Antibody Fv against a Dinophyceae EF-hand protein: the interface, swap by swap

The target is an EF-hand domain-containing protein from Dinophyceae, possibly one domain of a longer chain; EF-hands are best known as calcium-binding motifs. The binder is an antibody Fv, with heavy chain residues marked H: and light chain residues marked L:. Every structure and every outcome here was computed, not measured at the bench, so whether any of these designs really binds is unknown. Numbering runs sequentially along each chain as shown, not by an antibody scheme.

Target: MGAKHGKPADAKKMLAAIDMDSPDKADKKCDEMFAKFDKDKSGKLTGAEFDALLKEVVGYAKAEFATKFPEGSPYGDDMLNEWVKAWLDPDGNGCDKEEMKTGIKFIVNYND
Starting design: VH: DVQLQESGPSLVKPSQTLSLTCSVTGDSISSGLWSWIRKFPGNRLEYMGYVFSSEYLDYNPSLKSRISITRDTSKNQYYLDLNSVTTEDTATYYCANLDKGYWGQGTLVTVSA VL: DIVLTQSPATLSVTPGNSVSLSCRASQSVRAFLHWYQQKSHESPRLLIKYAYRRASGIPSRFRGRGRGTRFRLSINSVETEDFGMYFCQQDLIFPYTFGGGTKLEIK

Here is the predicted structure of the unmutated complex.
């Protein structure tokens, strides 16, 4: 009972909104997103490429929440943008694909 | 200006239910995660839980079946019910929205026979 | 539950000097670590969101850094209004948890 407490707060719900709620889905989606925006194939998005990725991820999340919660959202637009930015770029140096994949797998595989 | 105001009893007897109201002005509770947090003597803070809707909420497992957090968007209020209190539930209770940085002033609730 | 361990428990400083407060998480919270100030008889006040992002209206003498399990809050040139309690808080893994606090007091 006590060993099942503690879970990523809302992160699983966020990942489901962008179709990243299993390790395989996360790998596939990350590869697709980086292929779309990572023109130099470095596996890291900075500047305009990161901004484009951020906009796309936030857009997916907004669409999912608007569909599920038409009267209001658990996350406001500004909060959702900051949350996703903190997830994708935790130190302000851009989004690293392999770190993103590892972090997502931690949340997806976390047992309630 | 956004304001959160706790209201309810300051003294509750053991085994009773502690019921508090948070009245919110200046922003709508129809969006966001609206929380109850308490501070025990000795400055320990405990996150009790949040509500967005009856289908989207979570409670600290330490409080399990004793806690209920509900809302009434027509009154722009949300509520805490904590059942079967003991003296260990004596604390200052805050309503809050951590994402937006909103906190109420806090209300001290003493549980005593 | 994620345990946040703050040190030191009490920090005495002369105004004008700089200090650094520590928060260690029992497992990684990535950047989902926030800092609050609470003065006597007041509600907590958000200082830093997501490890390093100052909240609106917070002076630049407050700086946060860290990721994963180790975080610090720095206050450059402490002012008299800065004395009080400081708490770290994580919201990556529910239940959200707070550190035990660091009391910043005048030397």
């Amino acid at each position: 009972m006590g060993a099942k407490h503690g879970k990523p707060a809302d992160a699983k719900k966020m990942l489901a909104a962008i179709d990243m709620d299993s390790p395989d889905k996360a790998d596939k989606k990350c590869d697709e997103m980086f292929a779309k925006f990572d023109k130099d194939k470095s596996g890291k998005l900075t500047g305009a490429e990161f901004d484009a990725l951020l906009k796309e991820v936030v857009g997916y999340a907004k669409a999912e929440f608007a569909t599920k919660f038409p009267e209001g959202s658990p996350y406001g637009d500004d909060m959702l943008n900051e949350w996703v930015k903190a997830w994708l770029d935790p130190d302000g140096n851009g989004c690293d694909k392999e770190e993103m994949k590892t972090g997502i797998k931690f949340i997806v595989n976390y047992n309630d | 200006d956004v304001q959160l105001q706790e209201s309810g009893p300051s003294l509750v007897k053991p085994s009773q239910t502690l019921s508090l109201t948070c009245s919110v002005t200046g922003d709508s509770i129809s969006s966001g995660l609206w929380s109850w947090i308490r501070k025990f003597p000795g400055n320990r803070l405990e996150y009790m839980g949040y509500v967005f809707s009856s289908e989207y909420l979570d409670y600290n497992p330490s409080l399990k079946s004793r806690i209920s957090i509900t809302r009434d968007t027509s009154k722009n209020q949300y509520y805490l019910d904590l059942n079967s209190v003991t003296t260990e539930d004596t604390a200052t209770y805050y309503c809050a929205n951590l994402d937006k940085g909103y906190w109420g002033q806090g209300t001290l609730v003493t549980v005593s026979a | 539950d994620i345990v946040l361990t703050q040190s030191p428990a009490t920090l005495s400083v002369t105004p004008g000097n700089s200090v650094s407060l520590s928060c260690r998480a029992s497992q990684s919270v990535r950047a989902f670590l926030h800092w609050y100030q609470q003065k006597s008889h007041e509600s907590p006040r958000l200082l830093i969101k997501y490890a390093y992002r100052r909240a609106s209206g917070i002076p630049s003498r407050f700086r946060g850094r860290g990721r994963g399990t180790r975080f610090r809050l720095s206050i450059n040139s402490v002012e008299t209004e800065d004395f009080g309690m400081y708490f770290c808080q994580q919201d990556l893994i529910f239940p959200y948890t707070f550190g035990g606090g660091t009391k910043l007091e005048i030397k």

In its modelled pose, the starting design straddled two patches. The heavy chain sat over the target's 69–74 loop: H:F52 packed on F69, G72, S73 and P74, H:L33 packed on P74, H:S31 and H:G32 hydrogen-bonded to S73, and H:Y50 and H:Y56 both reached D10. The light chain covered a helix, with L:F32 against W83, A86 and W87, and L:R30 on W87. Each trial below changed the incumbent, meaning the best design so far.

1. The swap was H:L33Y, in CDR-H1. This variant was predicted to bind the target far worse, so the starting design stayed the incumbent. L33 had packed on target P74; with Y33 the model found no pose it could trust. One guess is that tyrosine's polar hydroxyl sat poorly where a purely greasy side chain had been.

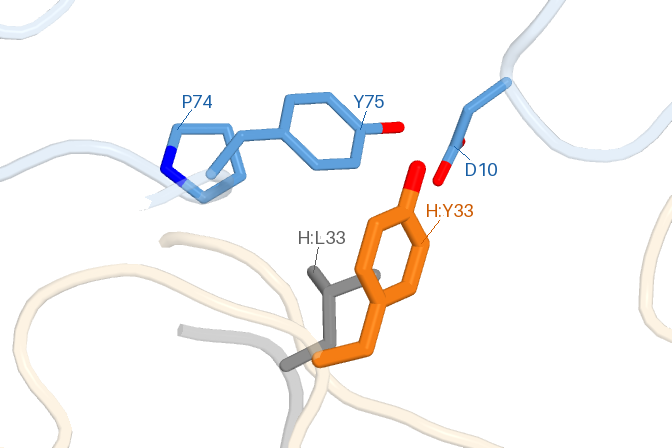
H:L33Y laid onto the earlier design's pose, with the old side chain in gray, the new one in orange and target residues D10, P74 and Y75 in blue. In every panel, a dashed line is a polar contact in that particular model; the text goes by what most predictions agree on, which may be fewer bonds.

2. The swap was H:G32D, next door in CDR-H1. Under it, the computed affinity moved sharply downward, and the incumbent was unchanged. G32 had no side chain to place and shared a backbone-to-backbone hydrogen bond with target S73. With D32 the predicted pose was no longer reliable. Probably the new negative charge was unwelcome here.

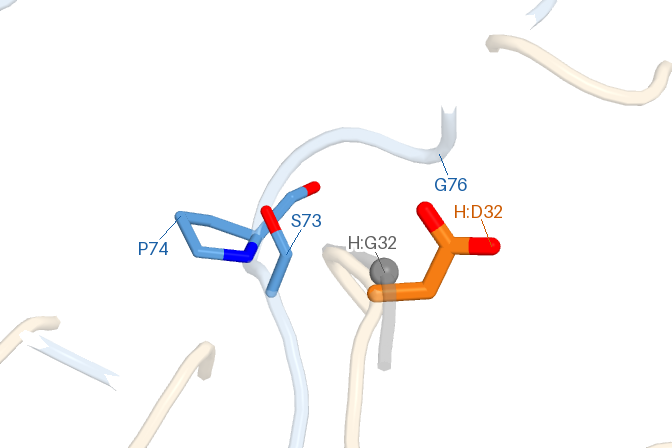
H:G32D laid onto the earlier design's pose, with target residues S73, P74 and G76.

3. The swap was L:L92D, in CDR-L3. By the model's reckoning it appeared to compromise binding, a plain loss rather than a large one, and it was not kept. L92 had only grazed target K7, P8, W87 and I107, and D92 only grazed G6 and K7. Elsewhere, L:R30 lost its hydrogen bond to the backbone of W87, and L:I93 lost its packing on F106. An acid is likely a poor neighbor for W87 and I107, even with the positive K7 close by.

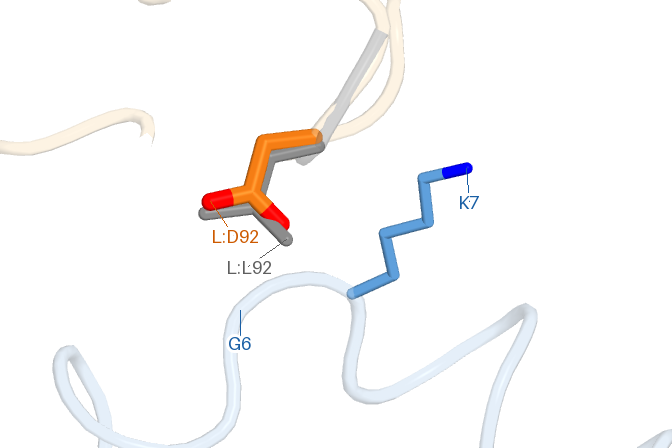
L:L92D, with the old binder laid onto the new pose and target residues G6 and K7 drawn.

4. The swaps were H:F52M/L:F32M, one in CDR-H2 and one in CDR-L1. The pair was predicted to bind the target far worse, and the incumbent held. H:F52 had packed on F69, G72, S73 and P74, and L:F32 on W83, A86 and W87. Neither methionine could be placed with confidence. Both swaps trade a flat aromatic ring for a flexible chain, but the pair alone can't say which one did the harm.

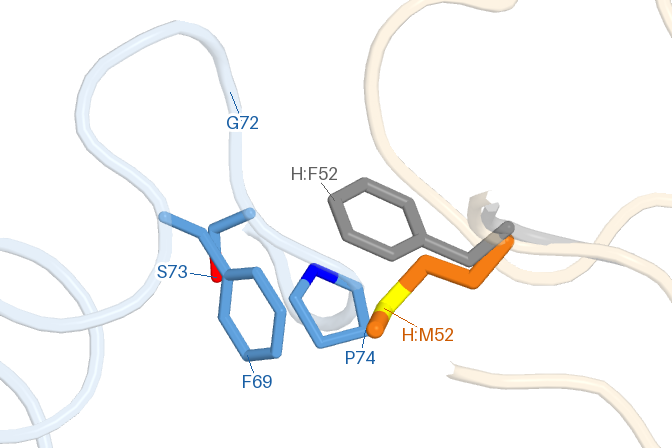
H:F52M laid onto the earlier design's pose, with target residues F69, G72, S73 and P74.

5. The swap was H:F52M by itself. The modelled affinity again moved far downward, and the starting design remained the incumbent. The packing of F52 on F69, G72, S73 and P74 had no dependable replacement from M52. So this swap is enough to undo the prediction without any help from the light chain, and the likely reason is the lost aromatic ring. What L:F32M does alone remains open.

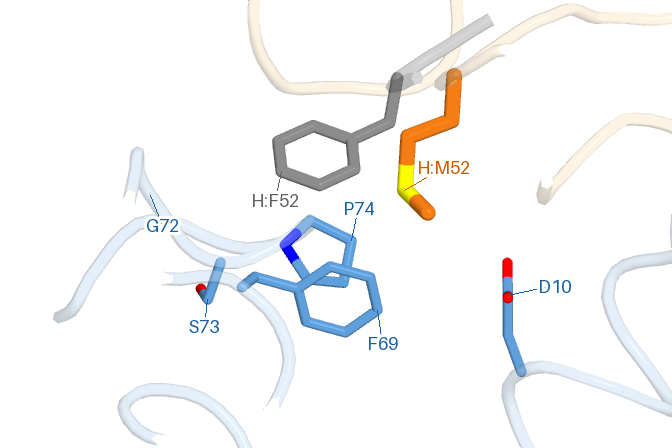
H:F52M, with target residues D10, F69, G72, S73 and P74.

6. The swaps were H:S30Y/H:Y56H, in CDR-H1 and CDR-H2. Together they appeared to compromise binding badly, according to the model, and were dropped. S30 had little more than a glancing contact with target G72. Y56 did much more, hydrogen-bonding to D10 and packing on D10, K13, F69 and P74. Neither new side chain settled into a credible position. Histidine's smaller ring may cover that patch less well, though the blame can't be split between the two swaps.

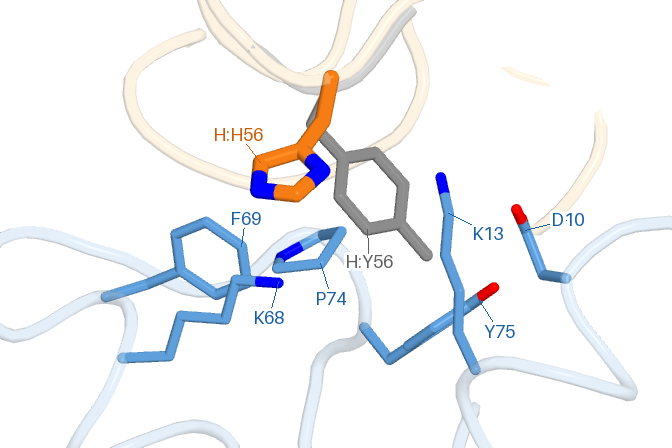
H:Y56H laid onto the earlier design's pose, with target residues D10, K13, K68, F69, P74 and Y75.

7. The swaps were H:F52I/L:A31Y, in CDR-H2 and CDR-L1. This variant was expected to bind the target far worse, and the incumbent stood. F52 had its usual packing on F69, G72, S73 and P74, while L:A31 packed on P90. The model offered no trustworthy pose for either replacement. Isoleucine is greasy but not aromatic, which may matter at position 52; the tyrosine's share is unknown.

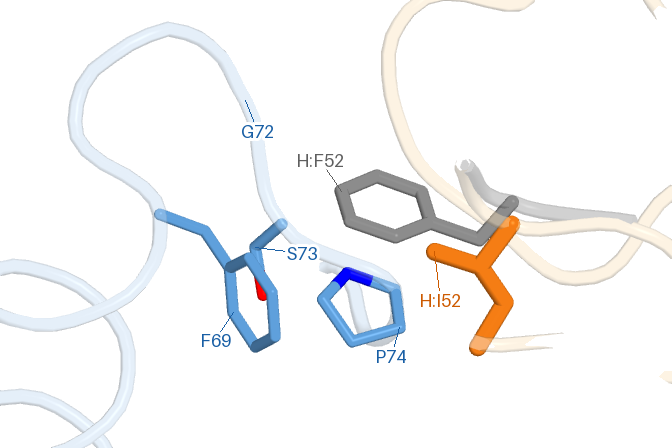
H:F52I laid onto the earlier design's pose, with target residues F69, G72, S73 and P74.

8. The swap was L:F32N, in CDR-L1. Under it, the predicted affinity moved far downward, and nothing was carried forward. F32 had packed on target W83, A86 and W87, and N32 had no confident placement there. Asparagine is small and polar, probably a poor match for two tryptophans and an alanine.

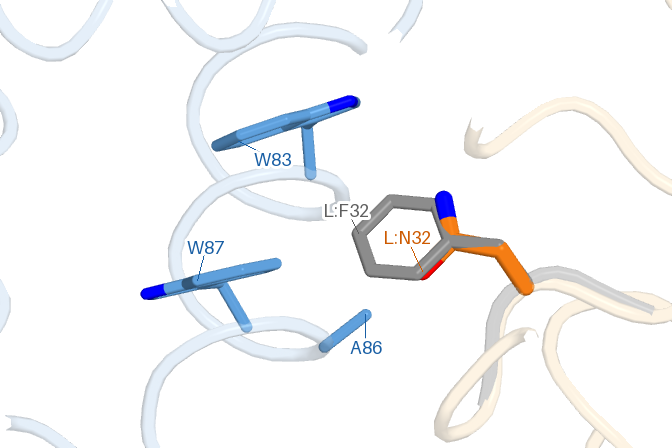
L:F32N laid onto the earlier design's pose, with target residues W83, A86 and W87.

9. The swap was L:F32W, at the same position. It, too, appeared to compromise binding severely in the model, leaving the incumbent as it was. Tryptophan is aromatic and mostly nonpolar, yet the contacts F32 made with W83, A86 and W87 were not reliably recovered. The likeliest explanation is size: the space may suit phenylalanine but not a bulkier ring.

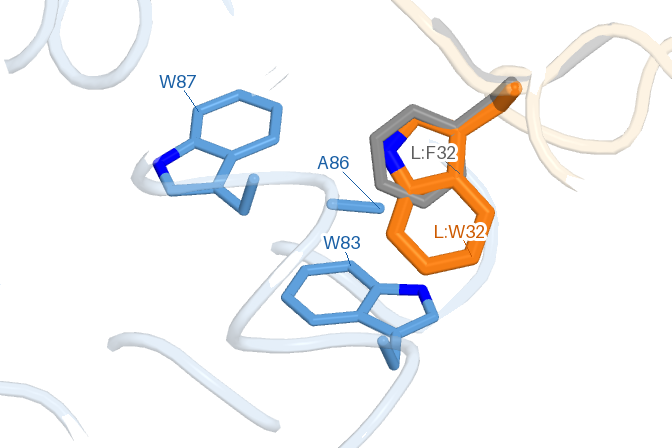
L:F32W laid onto the earlier design's pose, with target residues W83, A86 and W87.

10. The swaps were H:G32Y/H:L33F, side by side in CDR-H1. This variant was predicted to bind the target far better, and it became the new incumbent. Y32 kept the backbone hydrogen bond with S73 and added packing on Y75, G76, D78 and M79, plus a hydrogen bond to D78. F33 packed on P74 and now Y75. The pose shifted: H:Y56 gained a hydrogen bond to the backbone of G6, H:K100 gained a salt bridge with D78 and packing on M79, and L:I93 let go of F106. The larger aromatic surface plausibly helped, but the two swaps came together and share the credit.

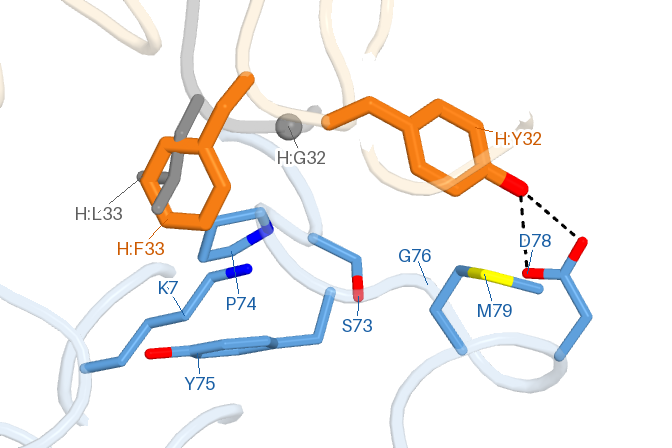
H:G32Y/H:L33F, with target residues K7, S73, P74, Y75, G76, D78 and M79.

11. The swaps were H:Y56A/L:F32Y, in CDR-H2 and CDR-L1. The pair's computed affinity moved far downward, so the trial 10 design stayed the incumbent. H:Y56 had packed on H5, D10 and F69 and hydrogen-bonded to D10 and to the backbone of G6. L:F32 still covered W83, A86 and W87. Neither replacement was placed convincingly. Alanine's side chain can't hydrogen-bond at all, a probable cost, but the tyrosine's effect can't be separated out.

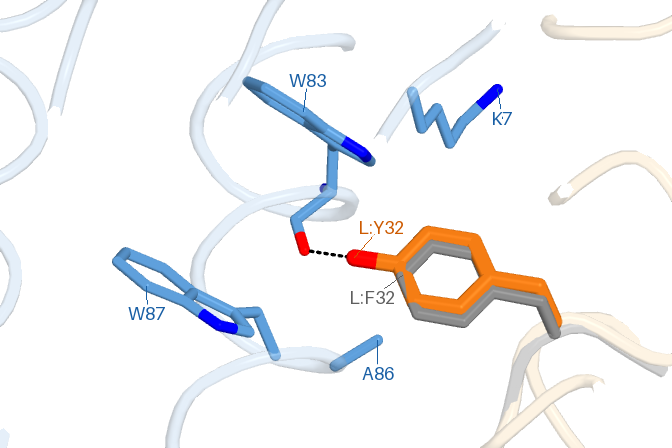
L:F32Y, with target residues K7, W83, A86 and W87.

12. The swaps were H:Y32D/H:D99E, in CDR-H1 and CDR-H3. On the model's evidence, they appeared to compromise binding heavily, and the incumbent was kept. Y32 had packed on Y75, G76, D78 and M79 and hydrogen-bonded to D78; D99 had a salt bridge with K7 and packed on M79. Confidence in both positions vanished. D32 would bring a negative charge near the negative D78, a likely problem, while the longer acid at 99 went untested alone.

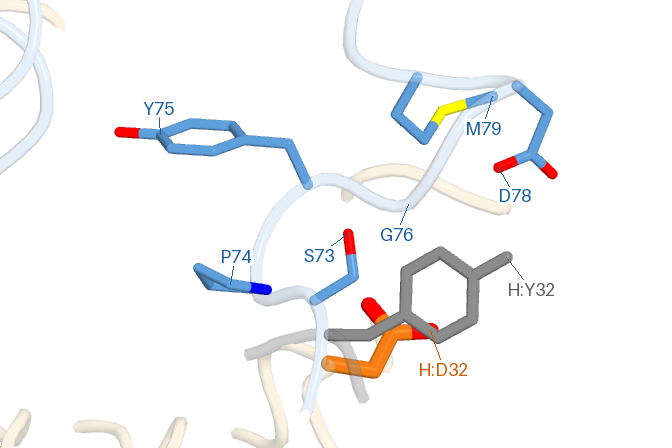
H:Y32D laid onto the earlier design's pose, with target residues S73, P74, Y75, G76, D78 and M79.

13. The swap was H:Y32F. This variant was predicted to bind the target far worse, and it was set aside. The change removes only a hydroxyl, yet F32 kept just a backbone hydrogen bond, now with P74, and lost Y32's packing and its hydrogen bond to D78. H:K100's salt bridge with D78, H:F52's packing on G72 and the H:E55 backbone hydrogen bond to H5 went too. The inference is that the hydroxyl matters because phenylalanine can't hydrogen-bond to D78 through its side chain.

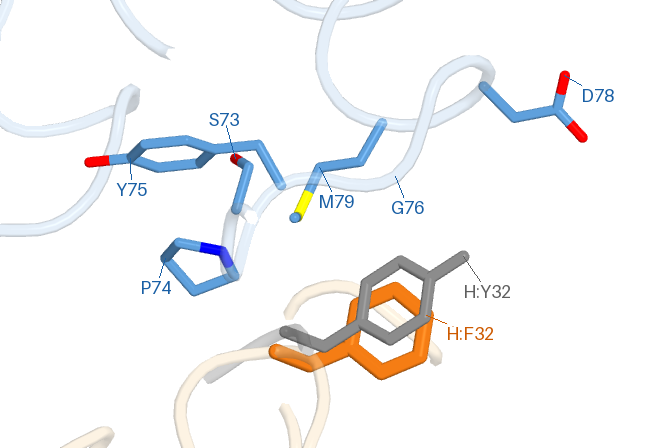
H:Y32F, with target residues S73, P74, Y75, G76, D78 and M79.

14. The swaps were H:K100V/L:R53W, in CDR-H3 and CDR-L2. Under them, the expected affinity moved far downward, with no change of incumbent. K100 had a salt bridge with D78 and packed on M79; L:R53 hydrogen-bonded to the backbone of E82 and packed on K85. The model was unsure of both new side chains. Uncharged valine can't form a salt bridge, which probably hurt, but the tryptophan may have hurt as well.

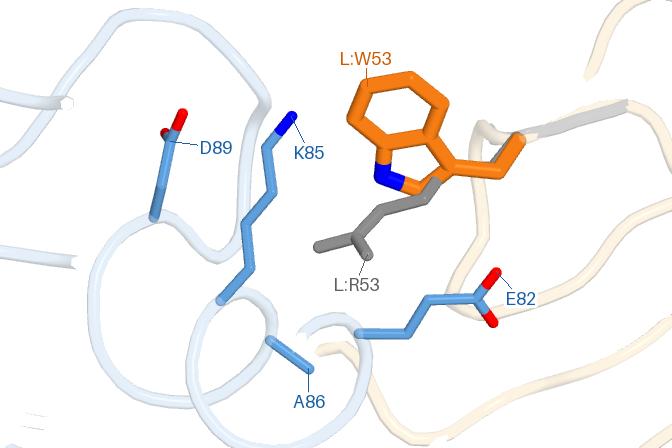
L:R53W laid onto the earlier design's pose, with target residues E82, K85, A86 and D89.

15. The swaps were H:F33L/L:A31R, in CDR-H1 and CDR-L1. Together they appeared, in the prediction, to compromise binding greatly, and were not adopted. L33 still packed on P74 and Y75, as F33 had. L:R31 gave up A31's packing on P90 for a faint touch on E82. The pose shifted, and H:Y32 lost its contacts with Y75 and D78, although H:Y50 regained a hydrogen bond to D10. Losing Y32's hold on D78 is the likeliest cost; which swap caused it is unclear.

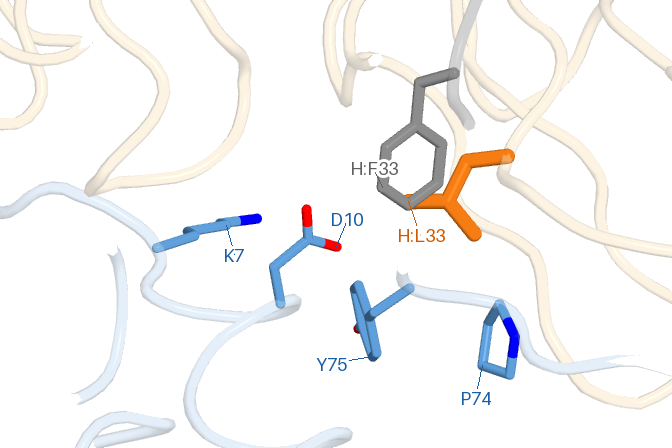
H:F33L, with target residues K7, D10, P74 and Y75.

16. The swap was H:S31T, in CDR-H1. This variant was predicted to bind the target better, a plain gain, and it became the new incumbent. S31's hydrogen bond to the backbone of S73 disappeared, and T31 packed on P74 instead. H:Y32's backbone hydrogen bond moved from S73 to P74, and its packing on Y75 and D78 was lost, while H:F33 gained M79 and L:Y50 gained W83. Threonine's extra methyl group probably suits the nonpolar proline.

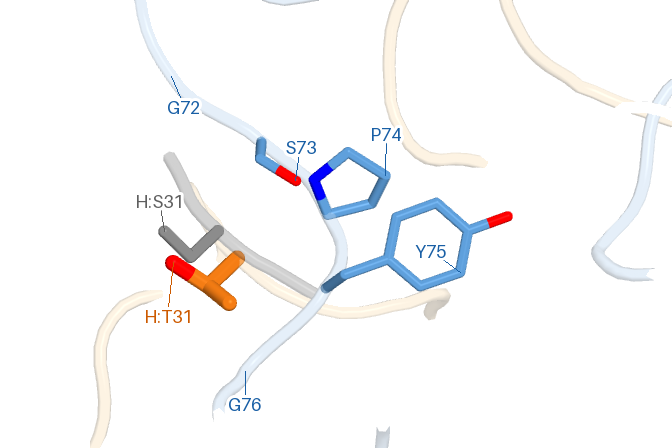
H:S31T, with target residues G72, S73, P74, Y75 and G76.

17. The swap was L:R30K, in CDR-L1. The modelled affinity moved far downward, and the incumbent stayed put. Locally this is puzzling: K30 kept the positive charge and the packing on W87, and even gained a hydrogen bond to that residue's backbone. But the pose shifted, and the heavy chain lost F33's packing on M79, E55's backbone hydrogen bond to H5 and Y56's hydrogen bond to the backbone of G6. The contacts don't show why so mild a swap would do this.

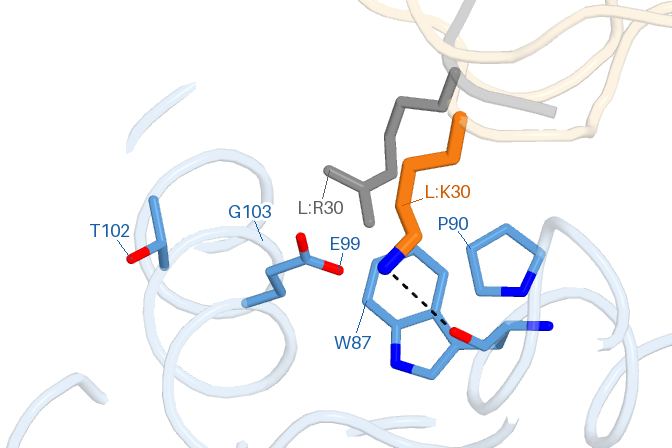
L:R30K, with target residues W87, P90, E99, T102 and G103.

That leaves the trial 16 design as the overall best, carrying H:S31T/G32Y/L33F and predicted to bind far better than the start.

Final design: VH: DVQLQESGPSLVKPSQTLSLTCSVTGDSISTYFWSWIRKFPGNRLEYMGYVFSSEYLDYNPSLKSRISITRDTSKNQYYLDLNSVTTEDTATYYCANLDKGYWGQGTLVTVSA VL: DIVLTQSPATLSVTPGNSVSLSCRASQSVRAFLHWYQQKSHESPRLLIKYAYRRASGIPSRFRGRGRGTRFRLSINSVETEDFGMYFCQQDLIFPYTFGGGTKLEIK

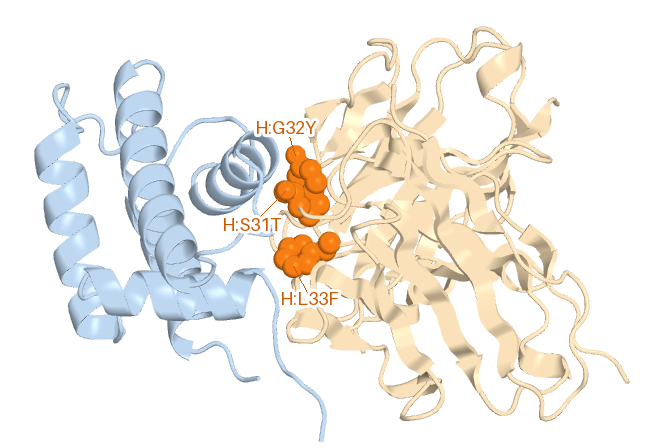
The whole final complex, with the target in pale blue, the binder in pale orange and the side chains that differ from the start as orange spheres.

So what does this target want from a binder? The predictions favor an aromatic heavy-chain surface over the 69–79 stretch. Position H:52 should be phenylalanine, since methionine alone failed badly. H:32 should be tyrosine, able both to pack and to hydrogen-bond to D78; phenylalanine fell far short, and aspartate did badly in both settings tried. Phenylalanine at H:33 is favored alongside Y32, though its own share is unproven, and H:31 does better with threonine than serine. On the helix, L:32 needs phenylalanine: asparagine and tryptophan each failed alone. L:R30 should stay arginine, for reasons the contacts leave unclear.

Other advice is softer, because the swaps came in pairs. Keeping tyrosine at H:56, the charges of H:D99 and H:K100 opposite K7 and D78, L:R53, and the small L:A31 looks prudent. Things to avoid are acids at H:32 or L:92, and non-aromatic side chains at H:52.